Biochemist: A proline, the second of two in a row, sits in a loop at the binding site of our target, a DUF6908 domain-containing protein from Planctomycetaceae.

The target sequence is MLSKLNKKAEKTFRVLLSDMKLHQSRIIDNSETFMKVHVEVIGKHHKSYVVSVAHYFIQEGDMCCDPDMTFMVNDTGVYPLTFQQAIPPIYQEAARIEDDGVKYAAKLQRDLTRFANDWMSNIQSQQF

The starting antibody Fv is VH: QVQLVESGGGVVQPGRSLRLSCAASGFTSKVYFDHWVRQTPDRGLEWVAIIMSNGRSKFYADSVKGRFTISRDNYKNTLYLQMNSLRAEDTAVYFCARQVFEDLFHSFKEYWGQGTLVTVSS VL: DIQMTQSPSTLSASVGDRVTITCRASQSVSIYLAWYQQKPGKAPKLLIYKADNLETGVPSRFSGSGSGTEFTLTISGLQPDDFVTYYCLQSGRGFTFGQGTKVEIK

Backbone model:
């Protein structure tokens, strides 16, 4: 069974997502001291959307992510799919949406869910 | 069969510009990290730049920052290195490399091109 | 910013020998250290990533160890094709290659 964000983290996530449509993006930047939050709706599969949430920082004109995660979002919840980071270069695919369902690595997907719950809590306190 | 092929090297004068290309073929992964790495006999291997497959995250070595730009065209599956304000110390063989990360179906694998020579001299 | 010190610069050995090559980082790079082999006139070839993971198709006589600031590549039972140059690369704090180690036949 896919792991999903807890209720508190999901609430924060849905505030970030707002009413955005496919291929729309926005930046939440309510603090001078904390990293901006970039949100983009990057895909749709039936009733589910794929959403990217990322911290990007700019170093002398270079945009670097730390991290960039993707999520499957539908009326039942918000489910982490991937994690990536530029420095060090890291990519983890915990789940993949396919035509006939979702393939996933259960332990990694739960680990990413725990990370994402904490991350949403940090975003809540830093940006809201 | 996967392949990376560099092109665009040549002899140029200091202060001029050159654009290198790296054509990728046969790859099926949509998530990867692309690099430029250069090499000289006396300095060995030097990392130059990285770009993520989404085109948004980039990072450069201090020695080239502000002068070089890494980019990619996902339609053509081609990686670029725009080299401006070239200096004698930029003379090197330039390699492109692609890291394809482990996913649910694939192991991590790194691929390299054969290199293209850039010579910067008066 | 990160300096990588690779040693030795040159190593003489015989076929069948066990050898070690060391890389030291000026600051911790966690586990983000890779080892490369390079034959003359060819592109580098990845052997080990994340300190101790063999890339697909790399013979098991190659192994890596270490974390933080000190890392070792070990080649157990040198073969004729192993008498080439080796480089480390840190990717934990930017990207920095070591200076290389040439392995020569004794």
């Amino acid at each position: 069974m896919l792991s999903k964000l807890n209720k508190k983290a999901e609430k924060t996530f849905r505030v970030l997502l707002s009413d955005m449509k496919l291929h729309q993006s926005r930046i939440i930047d309510n603090s001078e001291t904390f990293m901006k939050v970039h949100v983009e709706v990057i895909g749709k599969h039936h009733k589910s959307y794929v959403v990217s949430v990322a911290h990007y920082f700019i170093q002398e004109g270079d945009m670097c992510c730390d991290p960039d995660m993707t999520f499957m979002v539908n009326d039942t919840g918000v489910y982490p799919l991937t994690f990536q980071q530029a420095i060090p270069p890291i990519y983890q695919e915990a789940a993949r949406i396919e035509d006939d369902g979702v393939k996933y690595a259960a332990k990694l997907q739960r680990d990413l869910t725990r990370f994402a719950n904490d991350w949403m809590s940090n975003i809540q306190s830093q940006q809201f | 069969q996967v392949q990376l092929v560099e092109s665009g090297g040549g002899v140029v004068q200091p202060g001029r510009s050159l654009r290198l290309s790296c054509a990728a073929s046969g790859f099926t992964s949509k998530v990867y990290f692309d690099h430029w790495v250069r090499q000289t006999p006396d300095r060995g291997l030097e990392w130059v730049a990285i770009i993520m497959s989404n085109g948004r995250s980039k990072f450069y070595a201090d020695s080239v920052k502000g002068r070089f730009t890494i980019s990619r065209d996902n339609y053509k599956n081609t990686l670029y290195l725009q080299m401006n304000s070239l200096r004698a110390e930029d003379t090197a063989v330039y390699f492109c490399a692609r890291q394809v990360f482990e996913d649910l179906f694939h192991s991590f694998k790194e691929y390299w091109g054969q290199g293209t020579l850039v010579t910067v001299s008066s | 910013d990160i300096q990588m010190t690779q040693s030795p610069s040159t190593l003489s050995a015989s076929v069948g020998d066990r050898v070690t090559i060391t890389c030291r980082a000026s600051q911790s790079v966690s586990i983000y250290l890779a080892w490369y082999q390079q034959k003359p006139g060819k592109a580098p070839k990845l052997l080990i990533y994340k300190a101790d993971n063999l890339e697909t198709g790399v013979p098991s006589r190659f192994s890596g160890s270490g974390s933080g600031t000190e890392f070792t590549l070990t080649i157990s039972g040198l073969q004729p094709d192993d008498f080439v140059t080796y480089y480390c690369l840190q990717s934990g704090r930017g990207f920095t290659f070591g200076q290389g180690t040439k392995v020569e036949i004794k």

Structural biologist: That proline is P89. All structures and outcomes here are computed predictions, not measurements. Numbering is sequential along each chain. HC and LC mark the antibody's heavy and light chains, and unmarked residues are the target's.

Biochemist: We begin with D to G at position 103, in HC CDR3. The aspartate pairs with R96 but lies against E93. Keep it or drop it?

Structural biologist: Keep it; predicted binding improves, so this becomes the parent sequence. Glycine only grazes both residues. Relieving the repulsion from E93 may outweigh losing the salt bridge.

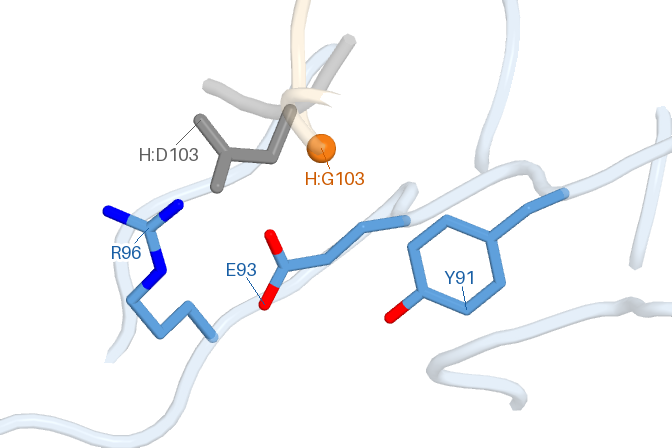
HC D to G at position 103 near Y91, E93 and R96, with the old side chain gray, the new orange and the target blue. Here and below, any dashes link polar atoms that lie close in one sampled model; the description keeps to bonds found in a majority of the models.

Biochemist: Judge F to R at position 33, in HC CDR1, where the ring lies on P89 and I90. Does binding drop?

Structural biologist: Yes, predicted binding drops sharply, and the model cannot place the antibody reliably. A charge probably suits this nonpolar patch poorly.

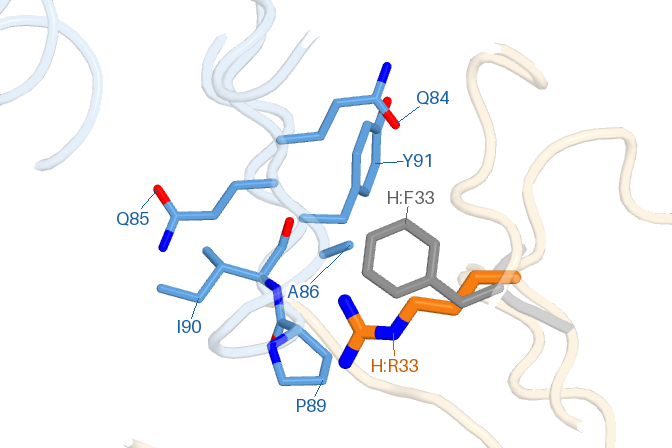
HC F to R at position 33, overlaid on the parent's pose near P89 and I90.

Biochemist: HC F59, in CDR2, touches F57, D66, A86 and I87. With F to L at position 59, would the antibody hold more firmly?

Structural biologist: No, far less firmly in the prediction. Leucine keeps I87 but otherwise shifts to D62 and C64. It likely cannot fill the space as the ring does.

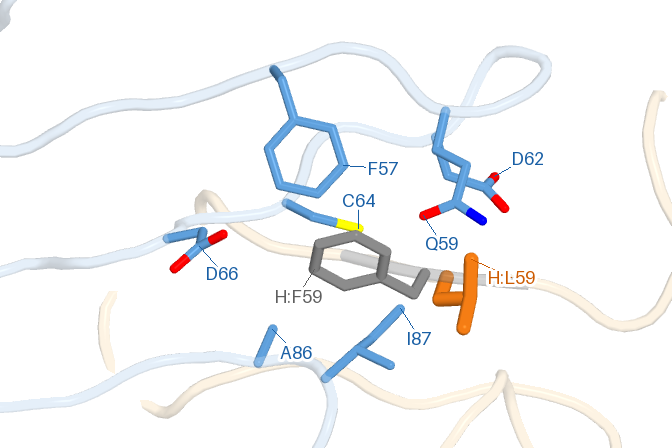
HC F to L at position 59, with F57, D62, C64, D66, A86 and I87.

Biochemist: This round combines HC F to L at position 33, HC F to Y at position 101 and LC F to L at position 95. The rings touch P89 and I90, Y91, and I87 and P89, respectively. Keep them?

Structural biologist: Drop them; predicted binding suffers badly, and no trustworthy pose emerges. Thinning the aromatic cover around P89 may be responsible, but no replacement is isolated.

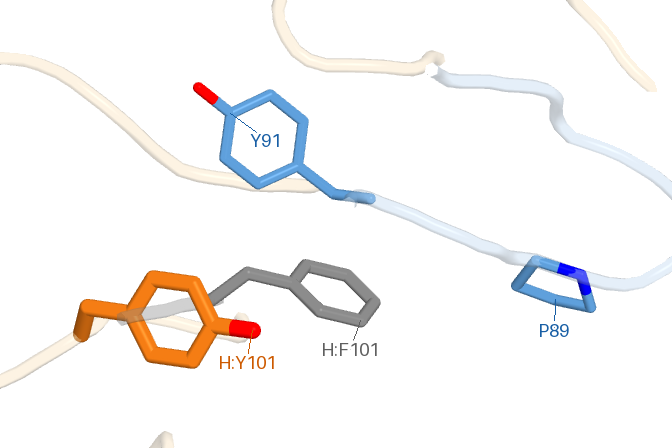
HC F to Y at position 101, overlaid on the parent's pose near P89 and Y91.

Biochemist: Judge HC V to A at position 31, HC L to F at position 104 and LC Y to W at position 32 together. The valine touches Y91, the leucine E93, A94 and Y104, and the tyrosine P88 and I90. Does binding drop?

Structural biologist: No, predicted binding climbs, and all three enter the parent sequence. HC A31 and LC W32 keep the old contacts, while HC F104 also reaches A95, R96, K103 and A105. That broader packing may help, but the credit belongs to the set.

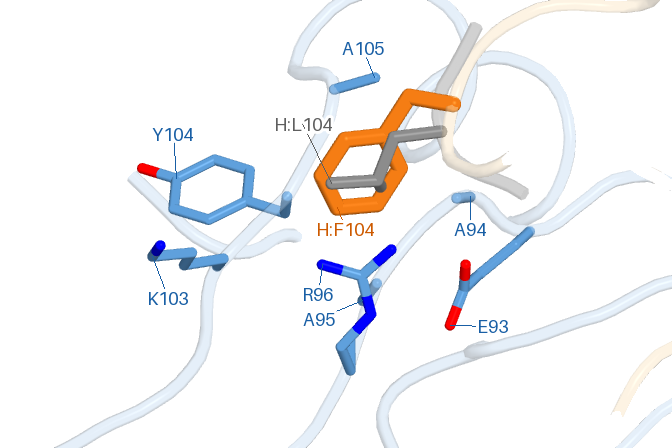
HC L to F at position 104, with E93 through R96 and K103 through A105.

Biochemist: LC G92, in CDR3, skims I87 and P88. Would G to Y at position 92 tighten the hold?

Structural biologist: No, the modelled hold is about as before, so the parent stands. Tyrosine also just skims them, apparently burying little.

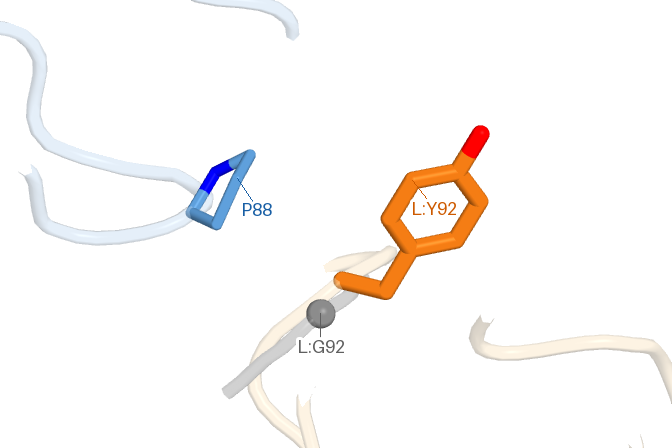
LC G to Y at position 92, beside P88.

Biochemist: Would you keep HC F to Q at position 104? The ring spans E93 through R96 and K103 through A105.

Structural biologist: Drop it; predicted binding suffers. Glutamine retains only R96, suggesting this surface needs a broad nonpolar partner.

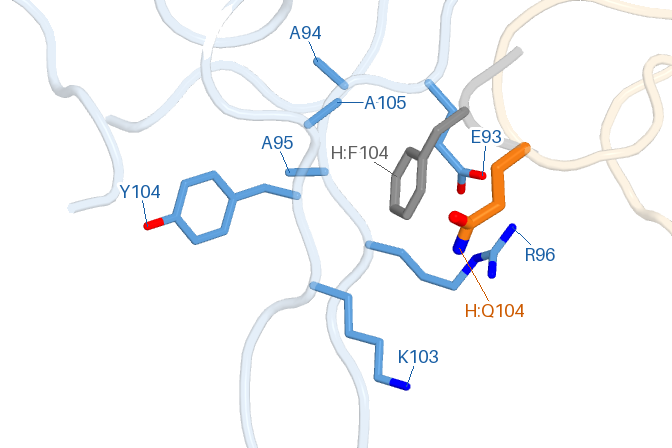
HC F to Q at position 104, with E93, R96 and Y104.

Biochemist: Judge LC R to P at position 93, where arginine brushes I87. Does binding drop?

Structural biologist: No, predicted binding holds steady, and the parent stays. Proline brushes I87 too, so this position seems peripheral.

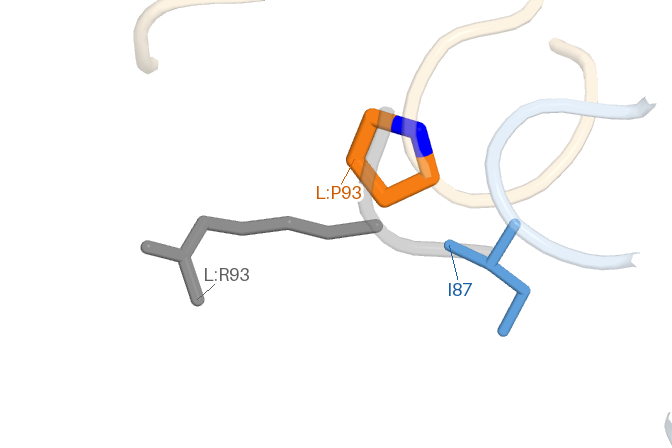
LC R to P at position 93, beside I87.

Biochemist: LC S91 rests against P89. Would S to N at position 91 give a firmer grip?

Structural biologist: No, the computed grip is similar, so serine stays. Asparagine keeps the contact and apparently adds nothing useful.

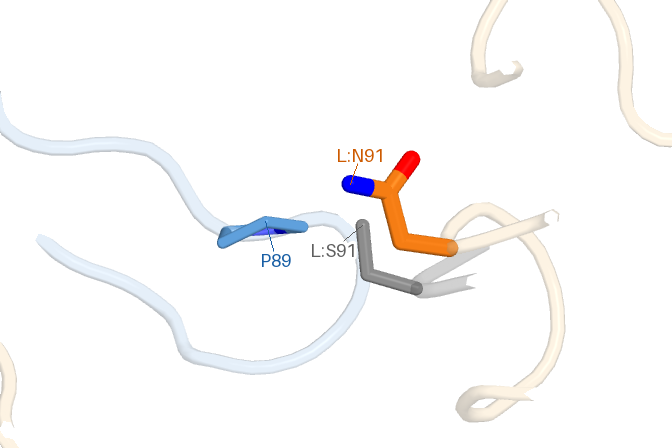
LC S to N at position 91, beside P89.

Biochemist: HC N54, in CDR2, hydrogen-bonds to D68 and, through its backbone, to Q84. Keep N to L at position 54?

Structural biologist: Either way; predicted binding doesn't shift, and the parent is unchanged. Leucine makes only glancing contact with I42, S52, D68, T70 and Q84. Those hydrogen bonds may be worth little, since water can offer substitutes.

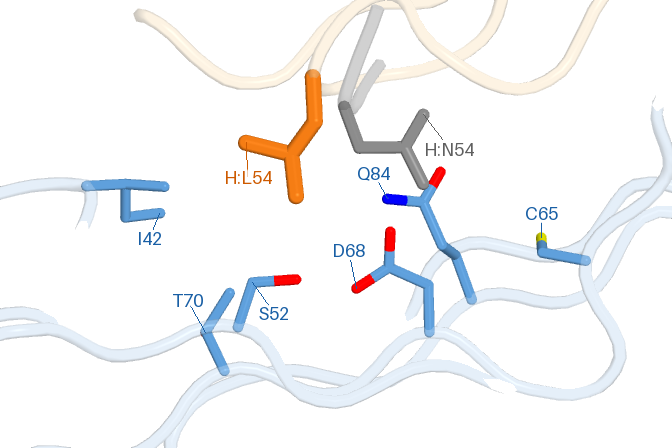
HC N to L at position 54, with I42, S52, D68, T70 and Q84.

Biochemist: Judge HC S to D at position 53. Serine touches Y91, and its backbone bonds to Q84. Does binding drop?

Structural biologist: No, it holds steady in the prediction, so serine remains. Both contacts survive, plausibly because a backbone bond needs no particular side chain.

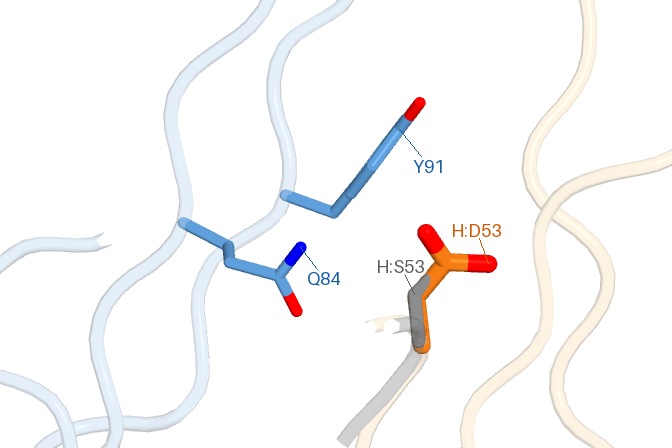
HC S to D at position 53, with Q84 and Y91.

Biochemist: HC M52 lies along Q84, Q85 and A86. Would M to N at position 52 hold the target more firmly?

Structural biologist: Yes, more firmly by prediction, and it joins the parent sequence. Asparagine hydrogen-bonds to Q84, HC F33 gains Q85 and A86, and HC R56 forms a backbone bond with C65. Some contacts go, including HC F33 with Y91, but the shorter side chain may let its neighbours settle closer.

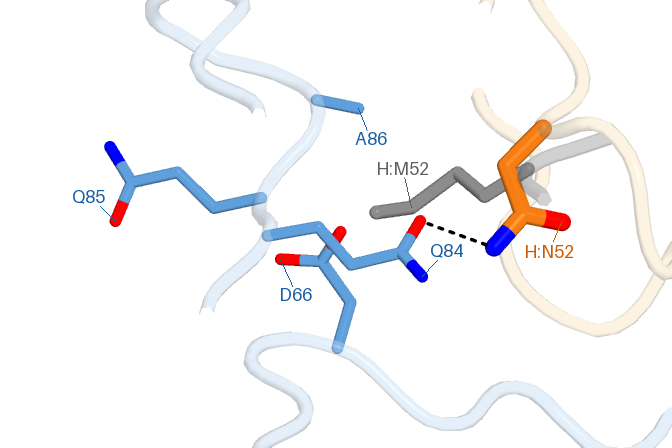
HC M to N at position 52, with Q84, Q85 and A86.

Biochemist: In HC, take F to V at position 33, I to M at position 50 and R to L at position 56. The ring covers Q85, A86, P89 and I90, the isoleucine touches A86, and the arginine pairs with E40 and bonds to C65. Keep them?

Structural biologist: Drop them; predicted binding suffers greatly. Valine and methionine find no lasting contact, and leucine merely grazes M63. Packing and a salt bridge vanish together, so the blame cannot be divided.

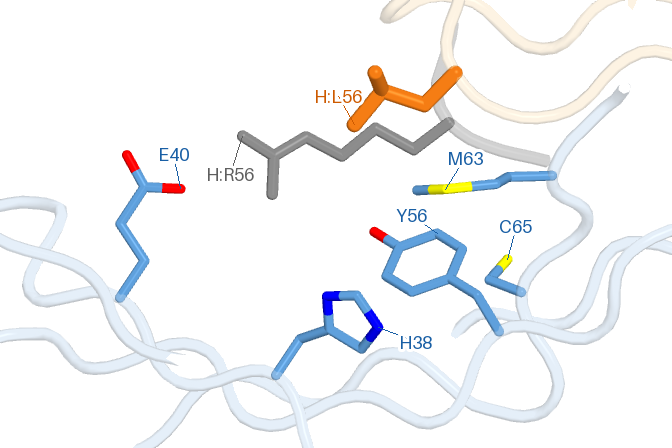
HC R to L at position 56, with E40, M63 and C65.

Biochemist: Judge HC F to W at position 33, on that same patch of Q85, A86, P89 and I90. Does binding drop?

Structural biologist: Yes, predicted binding drops, so phenylalanine stays. Tryptophan reaches C65 and bonds to the Q85 and I90 backbones, but HC R56 and HC S57 lose their bonds to C65 and D66. The larger ring may displace CDR2.

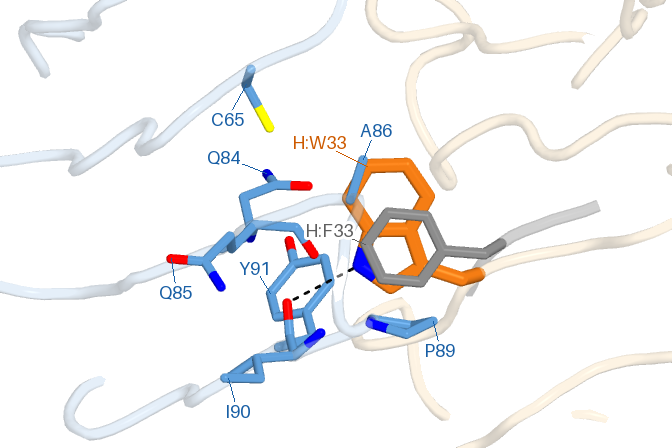
HC F to W at position 33, with C65, Q85, A86, P89 and I90.

Biochemist: Would HC F to E at position 104 hold more firmly? The ring's partners include R96 and K103.

Structural biologist: No, less firmly in the model, and we keep the parent. Glutamate leaves that patch and touches only L108. Nearby positive charges seem unable to compensate for the lost packing.

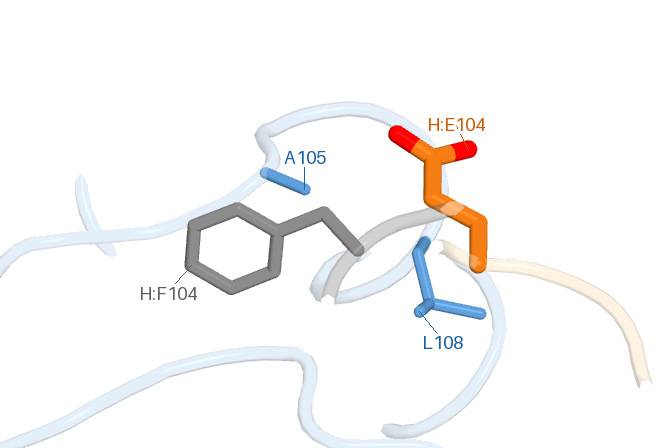
HC F to E at position 104 near A105 and L108, with the parent overlaid on the new pose.

Biochemist: Consider HC R to G at position 56, F to Y at position 59 and F to R at position 104. The arginine engages E40 and C65, HC F59 touches F57, C64, D66, A86 and I87, and HC F104 covers the patch around Y104. Keep them?

Structural biologist: Drop them; predicted binding suffers. Glycine keeps the C65 backbone bond but loses E40, and the new arginine retains only A105. Tyrosine preserves its packing and adds a bond to D66, though its own effect is unknown.

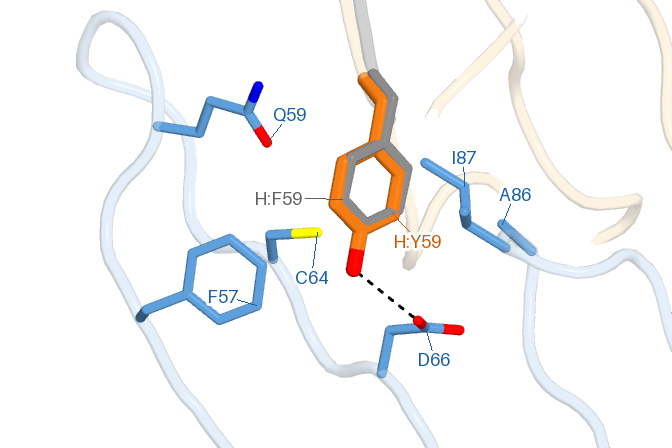
HC F to Y at position 59, with F57, C64, D66, A86 and I87.

Biochemist: Judge HC I to Y at position 50, where isoleucine meets A86. Does binding drop?

Structural biologist: Yes, predicted binding falls steeply, so isoleucine stays. Tyrosine bonds to the A86 backbone, but HC F33 loses Q85 and A86. The added bulk probably crowds that ring out.

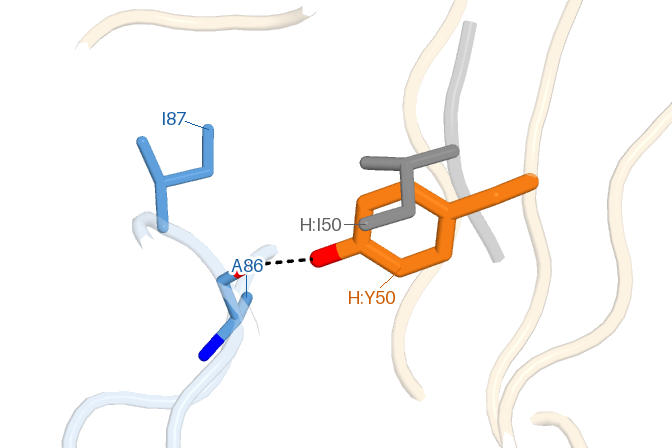
HC I to Y at position 50, with A86 and I87.

Biochemist: Which design comes out best?

Structural biologist: The parent sequence carrying HC A31, N52, G103 and F104, with LC W32. It is predicted to bind far better than the start, with a confidently modelled interface.

Its sequence is VH: QVQLVESGGGVVQPGRSLRLSCAASGFTSKAYFDHWVRQTPDRGLEWVAIINSNGRSKFYADSVKGRFTISRDNYKNTLYLQMNSLRAEDTAVYFCARQVFEGFFHSFKEYWGQGTLVTVSS VL: DIQMTQSPSTLSASVGDRVTITCRASQSVSIWLAWYQQKPGKAPKLLIYKADNLETGVPSRFSGSGSGTEFTLTISGLQPDDFVTYYCLQSGRGFTFGQGTKVEIK

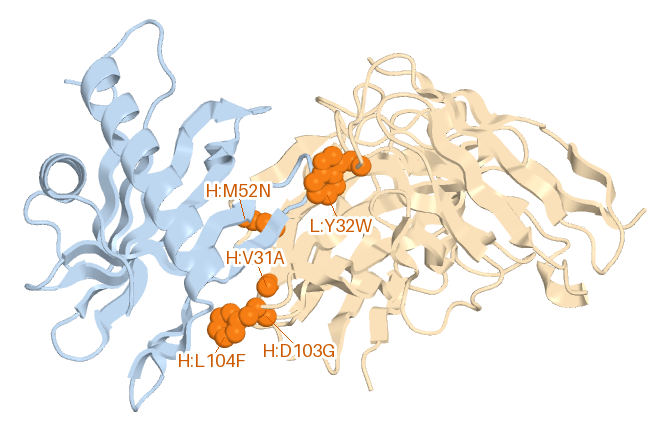
The final complex, with the target pale blue, the antibody pale orange and the changed side chains as orange spheres.

Biochemist: What does this target want from a binder?

Structural biologist: The predictions favor aromatic cover over A86 through Y91, with phenylalanine at HC 33 and HC 59. HC F101, LC W32 and LC F95 complete that cover, though none is tested alone. They also favor phenylalanine at HC 104, against the surface around A95 and Y104, and glycine over aspartate at HC 103, near E93.

In HC CDR2 they favor asparagine at 52 facing Q84 and isoleucine over tyrosine at 50, while the best design retains HC R56 against E40. HC 53 and 54 and LC 91 through 93 tolerate the replacements tried.

They argue against arginine or tryptophan at HC 33, leucine at HC 59, and polar or charged side chains at HC 104. An extra hydrogen bond appears to be a poor bargain when it disturbs the neighbouring contacts.